# Mutating a nanobody against a transcriptional regulator from Bacilli

The target is a transcriptional regulator from Bacilli, or possibly one domain of it.

Target sequence: MIIADGYAYEVIENVREGFQEDAFIARYSDILTKYDYIVGDWGYGQLRLKGFFDDKNQKSTFDTKISTIQDYLYEYCNFGCAYFIVHKTGRAPEQKKEPIIAQQTEAEEPVETVE

Starting nanobody: DVQLVESGGGLVQAGGSLRVSCAASGRTFRVKTMGWFRQAPGKEREFVAAIRLSDGSTYYADSVKGRFTISRDSAKNTVYLQMNSLKPEDTAVYYCAASLLYLETEPNNEGLYYYWGQGTQVTVSS

The site on the target combines helical residues (Ile66, Ser67, Ile69, Gln70, Asp71, Leu73, Tyr74), strand residues (Glu10 to Val15, Tyr37, Asp54, Tyr83, Ile85) and the loop residues Lys56, Asn78 and Phe79. Numbering is sequential along each chain, with no antibody scheme applied.

All structures and binding outcomes here are computed, and none has been measured. Each trial mutates the working design, the best nanobody so far, and is compared with it. Every mutated position lies in CDR3.

## Trial 1: Asn109Val and Gly111Val

Asn109Val with Gly111Val is predicted to be very unfavorable for binding. The binder's Asn109 hydrogen-bonds to target Tyr37, while Gly111 grazes target Ile66 and Ser67. The variant cannot be placed reliably. Valine lacks the amide of one and the flexibility of the other, so either mutation could be responsible.

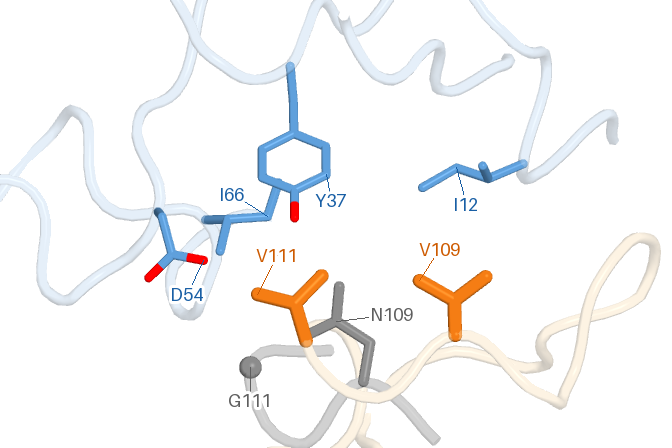
Asn109Val and Gly111Val (old side chains gray, new ones orange) with target Ile12, Tyr37, Asp54 and Ile66 (blue). Here and below, any dashes link polar atoms that lie close in one sampled model; the text goes by what most predictions agree on, which may be fewer bonds.

## Trial 2: Leu101Thr

Leu101Thr may render the binder far less potent. The leucine rests against target Glu13, Gln70 and Ile85, bridging strand and helix. With threonine, no dependable complex emerges, probably because a shorter side chain cannot fill that space. The starting design stays.

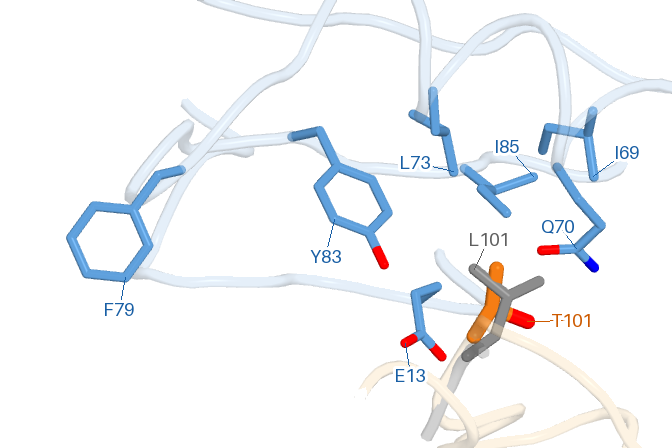
Leu101Thr with target Glu13, Gln70, Leu73 and Ile85.

## Trial 3: Leu101Val and Leu112Ala

The model suggests that Leu101Val with Leu112Ala leaves affinity far lower. Both mutations shorten a contacting leucine: Leu101 spans strand and helix, and Leu112 leans on target Ile66 while its backbone hydrogen-bonds to Gln70. The variant's position is uncertain. Lost hydrophobic contact is a plausible cause, though I cannot assign it to one position.

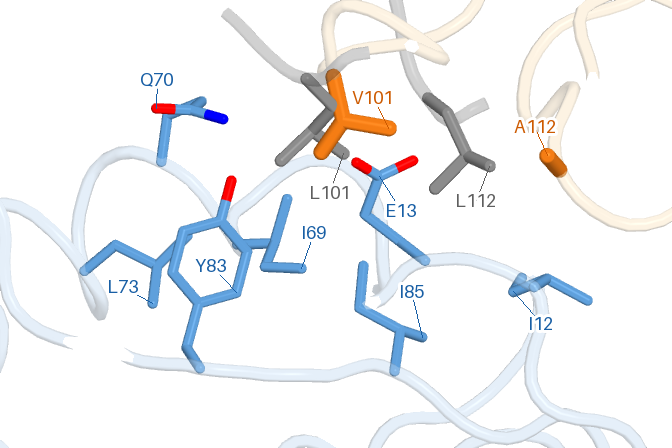
Leu101Val and Leu112Ala with target Ile12, Glu13, Gln70 and Ile85.

## Trial 4: Glu104Leu

For predicted binding, Glu104Leu is favorable. The glutamate only brushes target Ile12 and Glu13. Leucine settles against both and forms a backbone-to-backbone hydrogen bond with Ile12. Replacing an acid with a nonpolar side chain beside this acidic strand probably lets the loop lie closer. This becomes the working design.

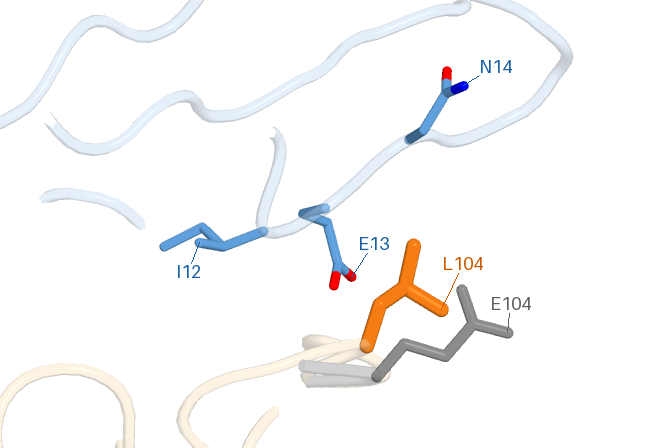
Glu104Leu with target Ile12, Glu13 and Asn14.

## Trial 5: Leu100Ile and Tyr102Gln

Leu100Ile with Tyr102Gln may make the binder much less potent. Leu100 lies against target Gln70 and Phe79, and Tyr102 covers Glu13 and Val15; their backbones hydrogen-bond to Gln70 and Glu13, respectively. No trustworthy arrangement is found for the variant. Either the shifted branch point or the missing ring could spoil the fit.

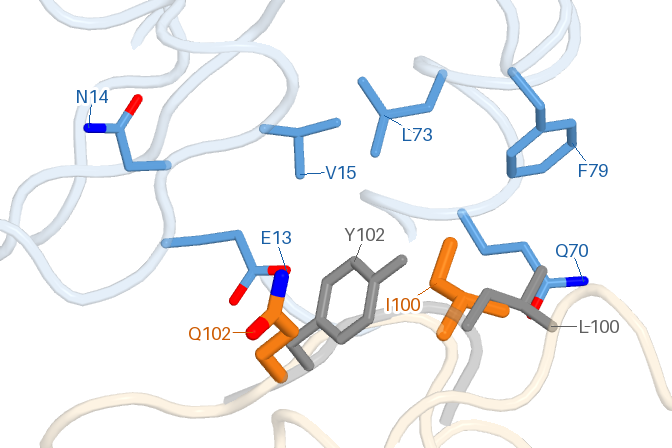
Leu100Ile and Tyr102Gln with target Glu13, Val15, Gln70 and Phe79.

## Trial 6: Tyr113Leu

Modelled affinity falls steeply with Tyr113Leu. The tyrosine has only glancing contact with target Gln70, yet the leucine variant finds no convincing binding mode. The contacts do not explain this result.

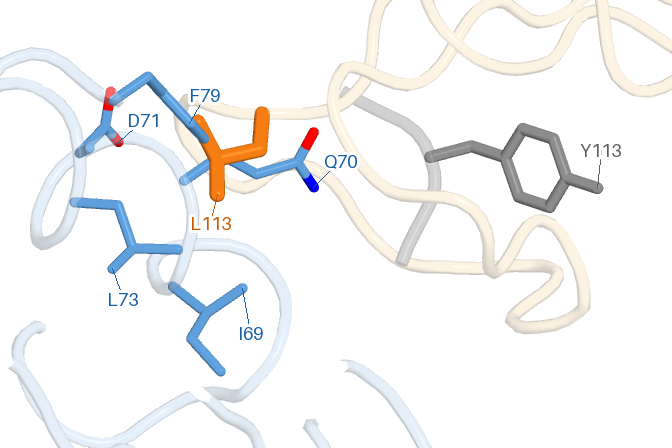
Tyr113Leu, laid onto the earlier design's pose, with target Gln70, Asp71 and Phe79.

## Trial 7: Leu100His

Leu100His is computed to be unfavorable for binding. Histidine still meets target Gln70, but loses the backbone hydrogen bond to it and the contact with Phe79. Elsewhere, binder Arg30 loses its hydrogen bond to Asn78, framework Glu44 its salt bridge with Lys56, and Leu101 its contact with Gln70. I infer that leucine's shape helps seat the whole nanobody.

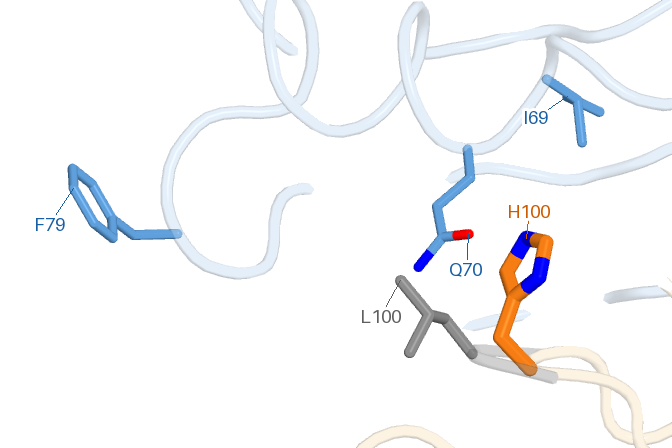
Leu100His with target Ile69, Gln70 and Phe79.

## Trial 8: Tyr114Lys

Tyr114Lys may leave the binder about equally potent. Tyrosine rests on target Gln70 and Asp71 and hydrogen-bonds to the aspartate. Lysine keeps the Gln70 contact and forms a salt bridge with Asp71, which seems an even trade for the ring. The working design retains tyrosine.

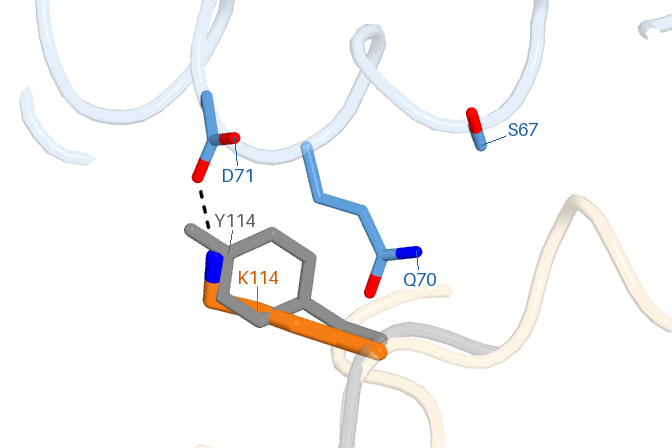
Tyr114Lys with target Ser67, Gln70 and Asp71.

## Trial 9: Leu103Glu

The model suggests that Leu103Glu leaves affinity far below that of the working design. The backbone of Leu103 hydrogen-bonds to target Glu13. Glutamate could in principle do the same, but the variant cannot be positioned with confidence. Repulsion from Glu13, or a change in the loop's shape, may be the cause.

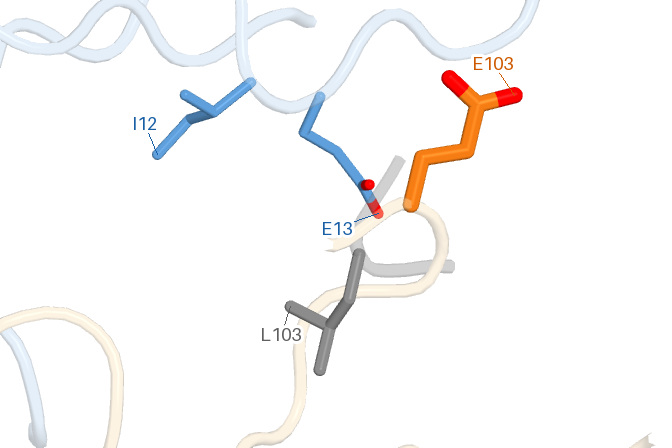
Leu103Glu with target Ile12 and Glu13.

## Trial 10: Ser99Gln and Tyr113Phe

Ser99Gln with Tyr113Phe is strongly unfavorable for predicted binding. In the working design, both original residues only skim target Gln70. Enlarging one and removing the other's hydroxyl leaves no reliable complex. Such faint contacts explain little, and the two effects cannot be separated.

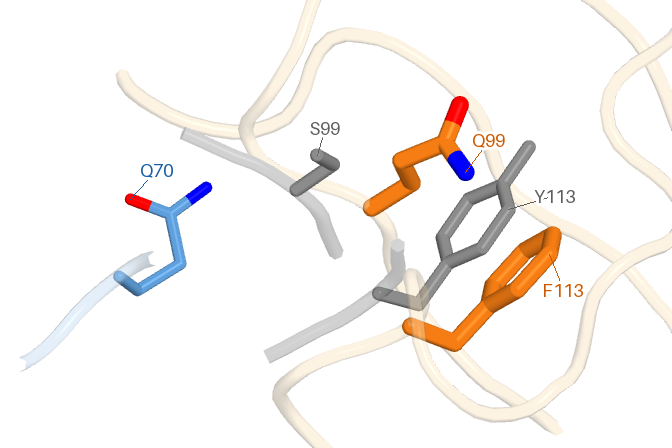
Ser99Gln and Tyr113Phe with target Gln70.

## Trial 11: Tyr102Arg

Tyr102Arg may render the binder far less potent. Tyrosine lies across target Glu13 and Val15, with its backbone bonded to Glu13. Arginine might seem a natural partner for that glutamate, but the variant has no well-defined placement. Together with the glutamine variant, this suggests that the flat ring matters more than polar pairing.

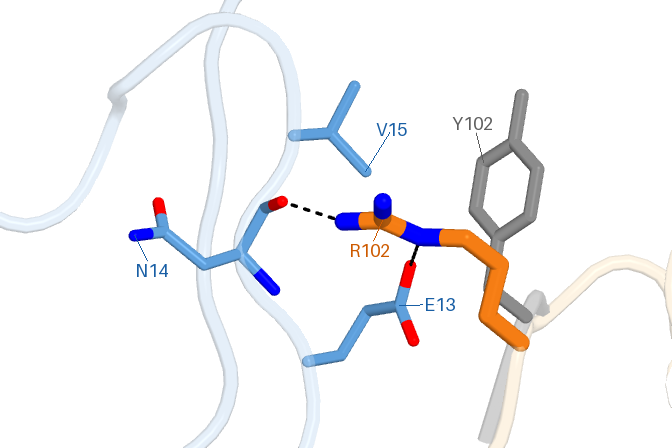
Tyr102Arg with target Glu13, Asn14 and Val15.

## Trial 12: Leu101Gly and Leu103Thr

Computed affinity drops sharply with Leu101Gly and Leu103Thr. Glycine removes the side chain that meets target Glu13, Gln70 and Ile85, while threonine alters a residue whose backbone bonds to Glu13. No credible complex results. This fits a need for bulk at 101, though the threonine may also contribute.

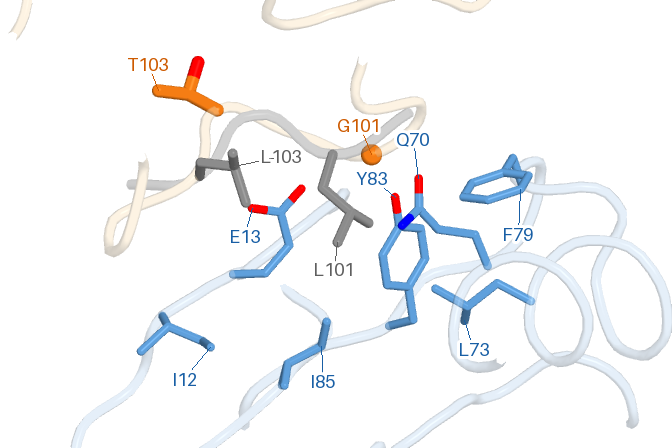
Leu101Gly and Leu103Thr, laid onto the earlier design's pose, with target Ile12, Glu13, Gln70 and Ile85.

## Trial 13: Gly111His and Leu112Ser

Gly111His with Leu112Ser is expected to be highly unfavorable for binding. Gly111 sits lightly against target Ile66, Ser67 and Gln70, while Leu112 supplies nonpolar contact with Ile66 and a backbone bond to Gln70. The variant's placement is unresolved. Crowding at 111, lost contact at 112, or both could account for it.

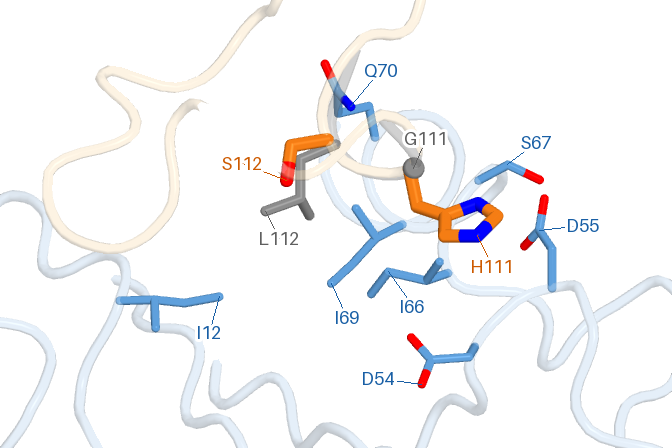
Gly111His and Leu112Ser, laid onto the earlier design's pose, with target Asp54, Ile66, Ser67 and Gln70.

## Trial 14: Gly111Ile

Gly111Ile may make the binder less potent. Where glycine merely grazes the helix, isoleucine presses against target Asp54, Asp55 and Ile66. However, binder Arg30 loses its hydrogen bond to Asn78, and Glu44 its salt bridge with Lys56. The added bulk probably shifts the nanobody, so new local contact comes at a cost elsewhere. Glycine stays.

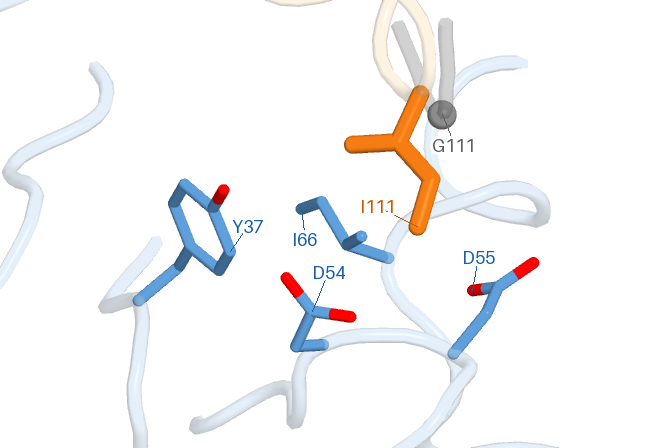
Gly111Ile with target Tyr37, Asp54, Asp55 and Ile66.

## Trial 15: Glu106Pro

The model suggests that Glu106Pro leaves affinity higher than before. The glutamate contacts target Ile12 and His87 and hydrogen-bonds to the histidine, but it also sits near the like charge of Glu10. Proline makes no lasting target contact. Instead, binder Thr105 now meets Ile12, and Asn109 gains a hydrogen bond to Asp54. Relieved repulsion and a stiffer loop may both help. The proline joins Leu104 in the working design.

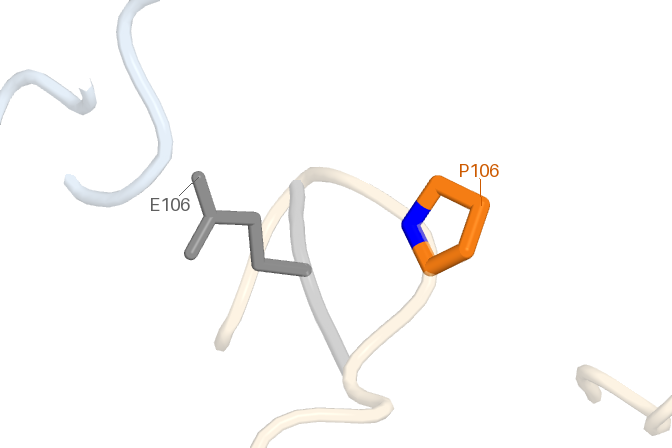
Glu106Pro, with the old binder laid onto the new pose and no target residue close enough to draw.

## Trial 16: Tyr113Leu and Tyr114Arg

Tyr113Leu with Tyr114Arg is favorable for predicted binding, and both are kept. Leu113 only brushes target Gln70, as the tyrosine does. Arg114 exchanges the ring's contacts with Gln70 and Asp71, including its hydrogen bond, for a salt bridge with Asp71.

The charge pairing is attractive, but lysine forms that bridge without a predicted gain, so I cannot credit arginine alone. Tyr113Leu fares very poorly by itself in trial 6, before Pro106 is present, so its effect may depend on the surrounding loop.

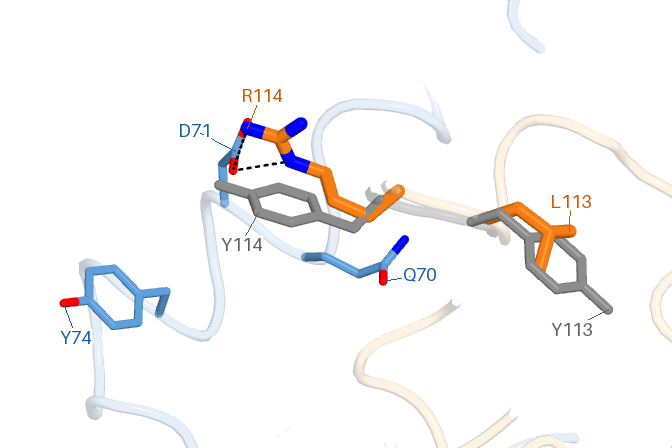
Tyr113Leu and Tyr114Arg with target Gln70, Asp71 and Tyr74.

## The final design

The best design overall carries Glu104Leu, Glu106Pro, Tyr113Leu and Tyr114Arg. Its interface is modelled with confidence, and its predicted binding is far better than that of the starting nanobody.

Final sequence: DVQLVESGGGLVQAGGSLRVSCAASGRTFRVKTMGWFRQAPGKEREFVAAIRLSDGSTYYADSVKGRFTISRDSAKNTVYLQMNSLKPEDTAVYYCAASLLYLLTPPNNEGLLRYWGQGTQVTVSS

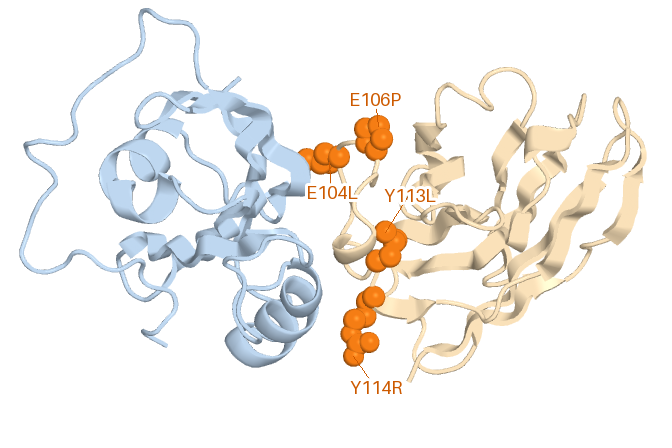
The final complex, with the target pale blue, the binder pale orange and the side chains that differ from the start as orange spheres.

## What this target wants from a binder

The predictions favor a CDR3 that runs along the target's strand at Ile12 and Glu13, making backbone hydrogen bonds from positions 102 to 104, while also holding the helix at Gln70. The preferred side chains are largely nonpolar: Leu100 against Phe79, Leu101 reaching Ile85, the Tyr102 ring over Val15, Leu103 beside them and Leu104 against Ile12. Leu112 contacts Ile12 and Ile66, though it is never mutated alone.

Polar contacts complete the modelled interface. Binder Ser99 bonds to target Gln70, Asn109 to Tyr37 and Asp54, and Arg30 to Asn78, while Glu44 pairs with Lys56. Position 114 suits a partner for Asp71, either tyrosine or a basic residue, with arginine favored in combination with Leu113. Proline suits 106, where it appears to work indirectly.

The predictions argue against acids at 103, 104 and 106 near the target's acidic strand, shorter side chains at 101, histidine at 100, loss of the ring at 102 and bulk in place of Gly111.